# Shaping a nanobody against an Agenet domain-containing protein

A site that mixes carboxylates, aromatic rings and exposed backbone poses a chemical problem: a binder must cover the nonpolar surface while replacing the water it strips from polar groups. The Agenet domain-containing protein of *Linum tenue* presents such a site, with acidic loops beside strands bearing aromatic and charged side chains. All structures and changes in binding described here are computational predictions, and none has been checked by experiment.

Target sequence: MSLDSNCSKELMKFTQGMQVEVLTDEDGLKGAWFAATIIEPSGEDKYLIEYKTLTNDDDTEFLREDIRACNIRPCPPEIIVVDGFKVMDEVDAYYNEGWWVGVIAKVLINCNYVVNFIEYDEKITFNQADLRPHQDWLNGKWVVPSDV

Starting nanobody: QVQLQESGGGLVQAGGSLRLSCTTSGFNSNFHEISWFRQAPGEEREFVGAISGRGRRTDYADSVEGRFTISRDNAKNTFYLQMNSLKTEDTAVYYCARPGTSPDDNAGFLDAFVWGQGTQVTVSS

A model of the two together, with the target as the first chain:
Amino acid sequence: MSLDSNCSKELMKFTQGMQVEVLTDEDGLKGAWFAATIIEPSGEDKYLIEYKTLTNDDDTEFLREDIRACNIRPCPPEIIVVDGFKVMDEVDAYYNEGWWVGVIAKVLINCNYVVNFIEYDEKITFNQADLRPHQDWLNGKWVVPSDV
Amino acid sequence: QVQLQESGGGLVQAGGSLRLSCTTSGFNSNFHEISWFRQAPGEEREFVGAISGRGRRTDYADSVEGRFTISRDNAKNTFYLQMNSLKTEDTAVYYCARPGTSPDDNAGFLDAFVWGQGTQVTVSS
């Protein structure tokens, strides 16, 4: 995962009010997708977006940023998980207000899972309600990396 | 080394206020949510509240909502629990914690947190 690699891809046009997910380069948040709304185009290949959860430094309003189109994607389609996840499945875990990619390291009771965030060398337990199958947005299409 | 260290506990009269601190090190605190728990003598640890790593989303137990406020200082890797309108039933050891996982596969949910050492708060009548 890298902002540079995403910016070398074909750019999608977004319209005002569209619900999207964005990558940010903020320290501690790099690598996660955050829910946002398109406000308006803000330059060549950029959009002003408003986060749905992240706020400004004084916590008075939702944060707005100019984000390159290559770091914006539509919200992923819902995938119904019938039999739960298995070890080695790639997932997005909802954590700290964003979706972080990880790999199922262990299946626990009560629909709980240990998720390994390899890039951060962290393992955290999540309930299935906070997990979704991982999907990649590539060349205008959603791609599922593994059997989900 | 992942570490969380609480401070600021002490003796306070009912109706008073106290601010606890949780200093973190050994991990990126912007990545992790931080929770406060408390444990009275002879009781199990109970959830007090939580704050997201950026400090923008908070959640509180019903018993403390409106009286306690969790905040963070982004520059200092420090989280705060401001406790106002204290009651004698708030007497407990207060812990800060972050989510993680247990080395023991059969451990309970609370064992999946990384805990600080705790700081004692005593509220006198």

Numbering runs sequentially along each chain and follows no antibody scheme. Each step makes one swap in the incumbent, the best design so far.

## Step 1: N30S

The swap N30S, in CDR1, ranks level with the starting design, which remains the incumbent. Both residues hydrogen-bond to target N96 through their backbone, an interaction that plausibly does not depend on the side chain.

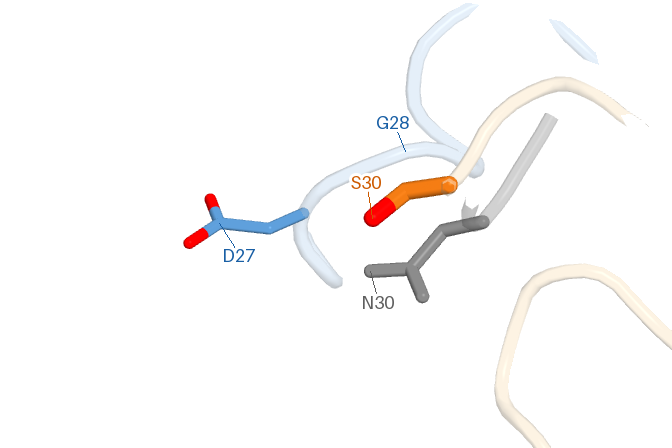
N30S near target D27 and G28, with the old side chain gray, the new one orange and target residues blue. Only one of the repeated predictions is pictured each time, with dashes for its possible hydrogen bonds; some don't hold up in repeat predictions, and the text doesn't count them.

## Step 2: D105N

In CDR3, D105N scores about the same as the incumbent and is not kept. A salt bridge to target K106 becomes a hydrogen bond, and the asparagine also rests against target L108. The negative charge therefore seems dispensable.

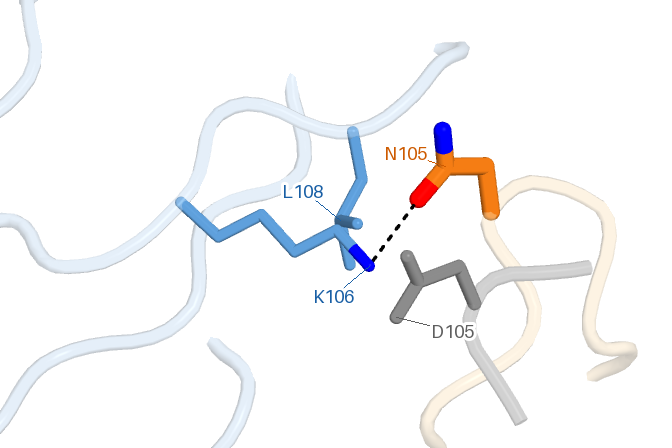
D105N beside target K106 and L108.

## Step 3: F31Y

F31Y, in CDR1, ranks higher and becomes the incumbent. Phenylalanine sits among target Y95, W100, F117, Y120 and E122, whereas tyrosine keeps W100 and turns toward target loop residues D27 and G28. The added hydroxyl may favor this more polar setting. The gain comes although binder positions 31 and 33 lose hydrogen bonds to target N96.

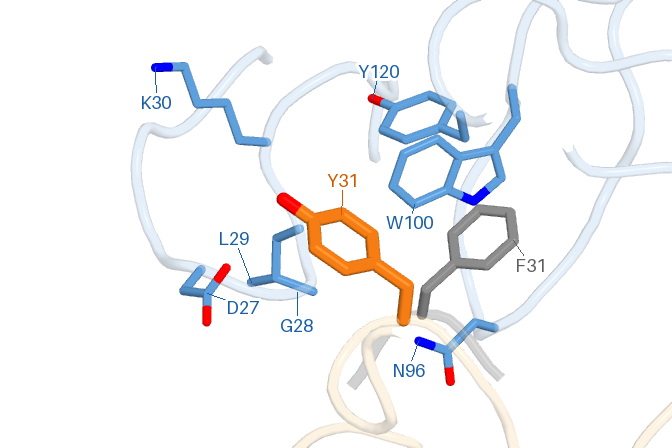
F31Y among target D27, G28, N96, W100 and Y120.

## Step 4: H32Y

With H32Y, also in CDR1, the design scores far below the incumbent and is discarded. Histidine hydrogen-bonds to target Y95 and E122 and lies against the Y95 ring. The variant cannot be placed reliably, so a poor fit for the longer side chain is only an inference.

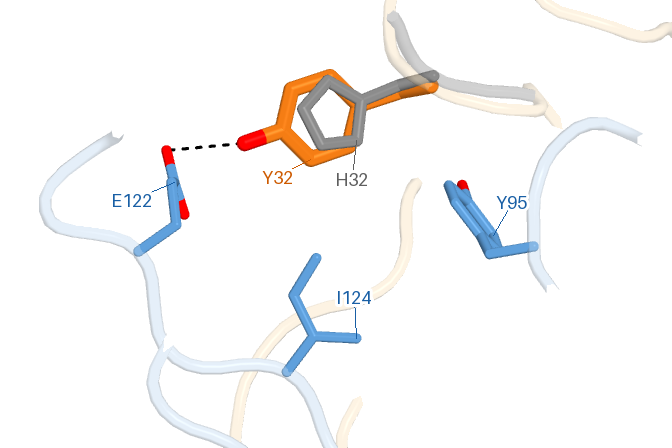
H32Y beside target Y95, E122 and I124.

## Step 5: Y31L

Y31L ranks far lower, so tyrosine stays. Leucine touches target G28, W100 and Y120 but not D27, and binder N30 loses the hydrogen bond it makes to D27 in the incumbent. Hydrophobic contact alone appears insufficient to hold CDR1 against this acidic loop.

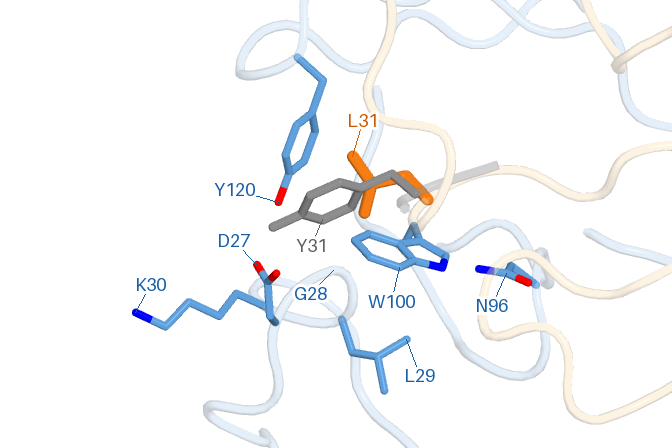
Y31L among target D27, G28, W100 and Y120.

## Step 6: N30Y

The N30Y variant scores far below the incumbent and is dropped. It removes the amide that bonds to target D27, and no dependable bound arrangement emerges. A bulky ring may be a poor substitute for a short polar group here.

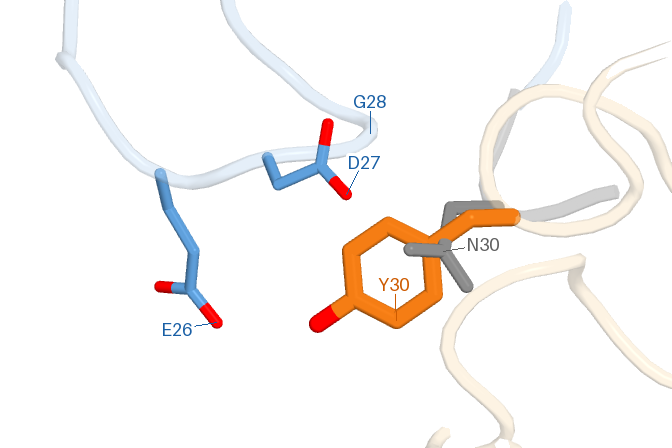
N30Y, with the variant laid onto the earlier design's pose, near target E26, D27 and G28.

## Step 7: N30R

At the same position, N30R ranks far lower and is set aside. Arginine forfeits the hydrogen bond to target D27 and only grazes target D57 and N96, while binder R57 loses its salt bridge to target E97. As with tyrosine, size may be the obstacle, even when the charge complements the surface.

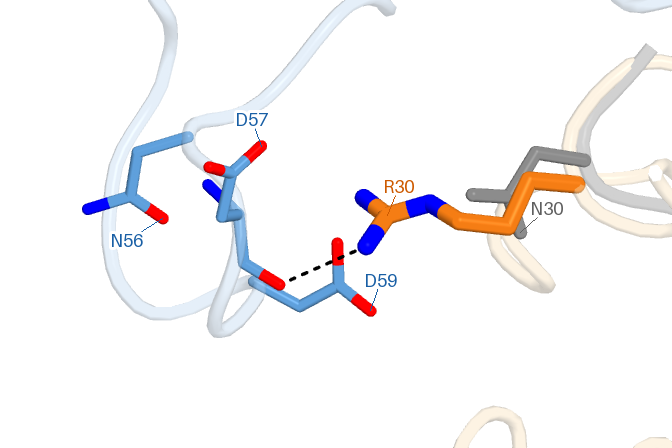
N30R, with the old binder laid onto the new pose, near target N56, D57 and D59.

## Step 8: R56K

R56K, in CDR2, leaves the ranking essentially unchanged, and arginine is retained. Both side chains lie against target D57, but lysine replaces the salt bridge with a hydrogen bond to that residue's backbone. Either long, basic side chain seems to serve.

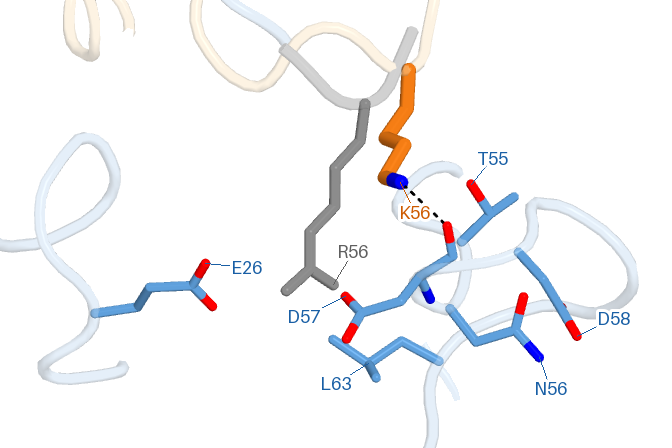
R56K near target E26, T55, D57 and L63.

## Step 9: G100F

The CDR3 swap G100F scores below the incumbent and is not adopted. Glycine makes a backbone-to-backbone hydrogen bond with target T125. Phenylalanine loses it and merely brushes target E122 and K123, suggesting that its bulk keeps the two main chains apart.

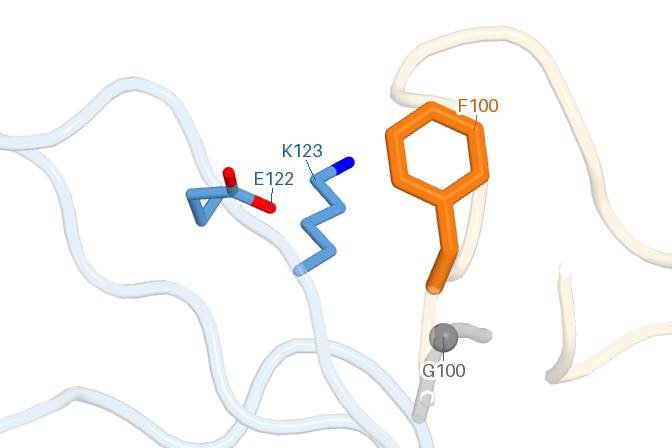
G100F beside target E122 and K123.

## Step 10: H32S

H32S ranks far lower, leaving the incumbent in place. The variant has no trustworthy docked structure to inspect. Serine may be too short to reproduce histidine's bonds to target Y95 and E122, and it has no ring to set against Y95.

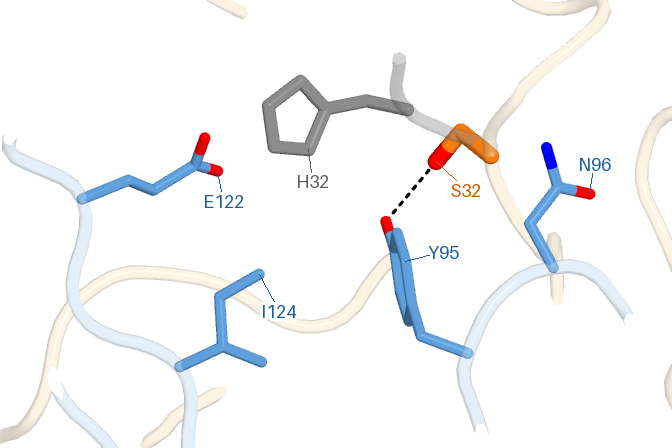
H32S near target Y95, N96, E122 and I124.

## Step 11: R98N

With R98N, in CDR3, the design scores far below the incumbent and is rejected. Arginine forms a salt bridge with target E122, which a shorter, neutral amide cannot supply. That loss is a likely cause, although the variant's placement is too uncertain to show it.

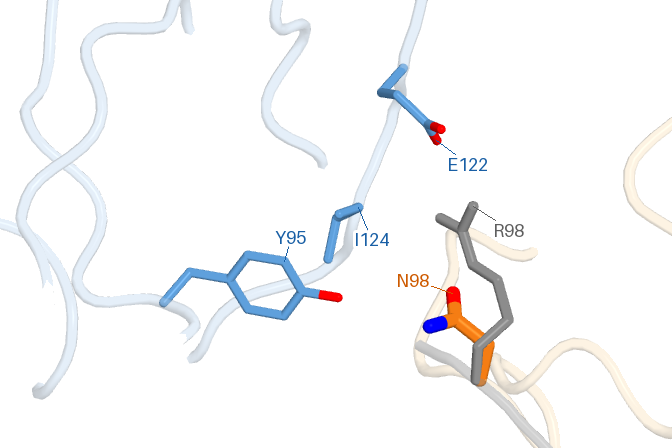
R98N, with the variant laid onto the earlier design's pose, near target Y95, E122 and I124.

## Step 12: A112F

A112F, late in CDR3, scores above the incumbent and is carried forward with F31Y. Alanine touches only target T125, while phenylalanine also reaches target N112. The larger side chain probably helps by covering more of the strand surface.

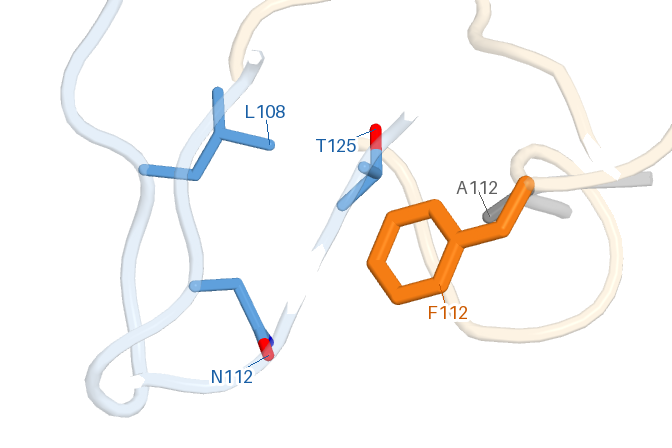
A112F beside target L108, N112 and T125.

## Step 13: H32Y

Repeated on the design carrying F112, H32Y ranks lower, and histidine stays. Tyrosine keeps the hydrogen bond and packing with target E122 but gives up both with Y95. The binder shifts, and its N28 and N30 lose their hydrogen bonds to target D27. Together with the serine result, this suggests that histidine has the right dimensions to span Y95 and E122.

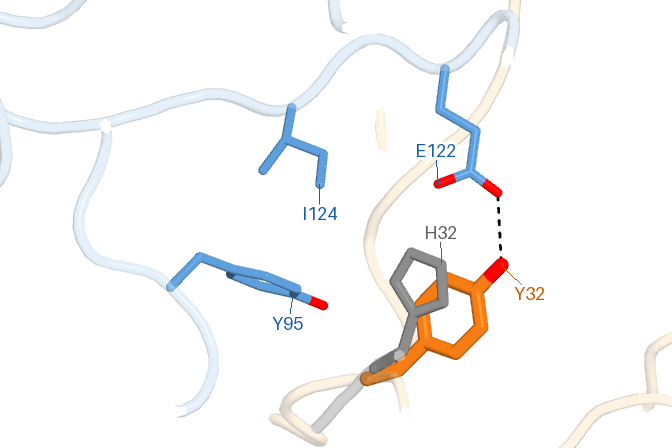
H32Y with target Y95, E122 and I124.

## Step 14: Y31F

The reversal Y31F scores far below the incumbent and is not kept. The ring returns to the cluster around target Y95 and F117, abandoning D27 and G28. Both residues here touch target W100 and Y120 and bond to N96 through their backbone. Since leucine also lacks the D27 contact, engaging that loop is a plausible source of tyrosine's advantage.

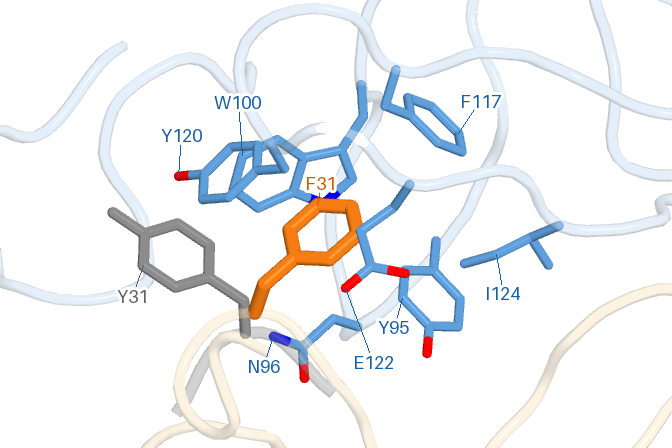
Y31F among target Y95, W100, F117, Y120 and E122.

## Step 15: S52R

S52R, in CDR2, ranks far higher and joins the incumbent. Serine scarcely reaches target N96 and E97, whereas arginine lies against E97. Binder E33 also gains packing with target Y95 and N96 and a hydrogen bond to the N96 backbone, although other contacts lapse, including that of binder F112 with target N112. No salt bridge is modelled for the new arginine, but its charge may ease repulsion between target E97 and nearby binder carboxylates.

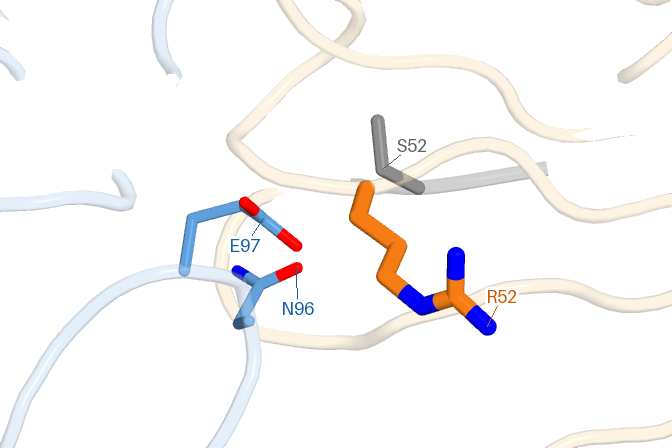
S52R beside target N96 and E97.

## Step 16: G53L

The neighboring swap G53L scores below the incumbent, so glycine remains. Leucine preserves the backbone hydrogen bond to target N96 and adds contact with target L54 and E97. However, binder E33 loses its hold on target Y95 and N96, which may outweigh the added packing.

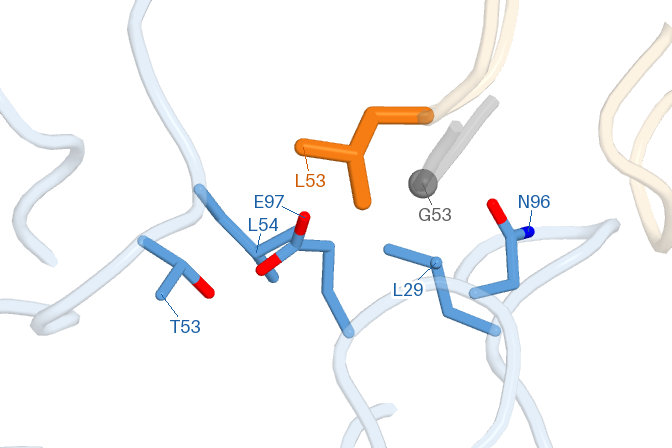
G53L near target L29, T53, L54, N96 and E97.

## The design with F31Y, S52R and A112F

The best design overall carries F31Y, S52R and A112F. It ranks far higher than the start, and its interface is predicted with confidence.

Final sequence: QVQLQESGGGLVQAGGSLRLSCTTSGFNSNYHEISWFRQAPGEEREFVGAIRGRGRRTDYADSVEGRFTISRDNAKNTFYLQMNSLKTEDTAVYYCARPGTSPDDNAGFLDFFVWGQGTQVTVSS

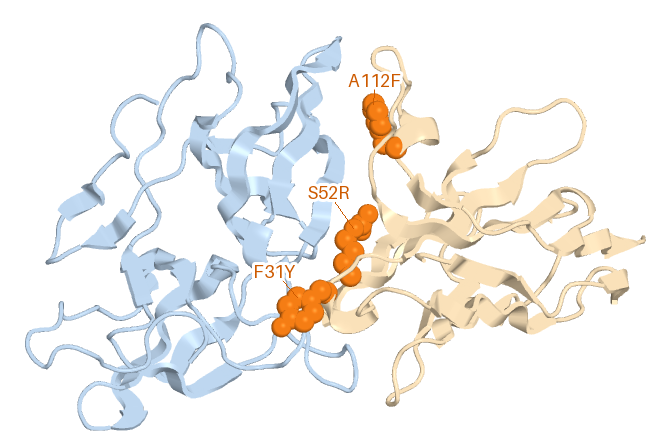
The whole final complex, with the target pale blue, the binder pale orange and side chains that differ from the start as orange spheres.

## What this target wants from a binder

In CDR1, the predictions favor closely fitted polar side chains. Binder N30 bonds to target D27, and binder H32 spans target Y95 and E122. Tyrosine at position 31 offers a ring to target W100 and, in the final model, a hydrogen bond to the G28 backbone.

In CDR2, they favor long, basic side chains facing the acidic loops: arginine at 52 against target E97, and arginine or lysine at 56 against target D57. In CDR3, they favor arginine at 98 for target E122, glycine at 100 for backbone pairing with target T125, and phenylalanine at 112, which finally rests on target L108 and T125. Binder position 105 tolerates a neutral amide.

The predictions disfavor bulk at binder positions 30, 53 and 100, phenylalanine or leucine at 31, tyrosine or serine at 32, and loss of the arginine at 98. Added size or charge appears useful where it reaches a suitable surface while leaving the central polar contacts intact.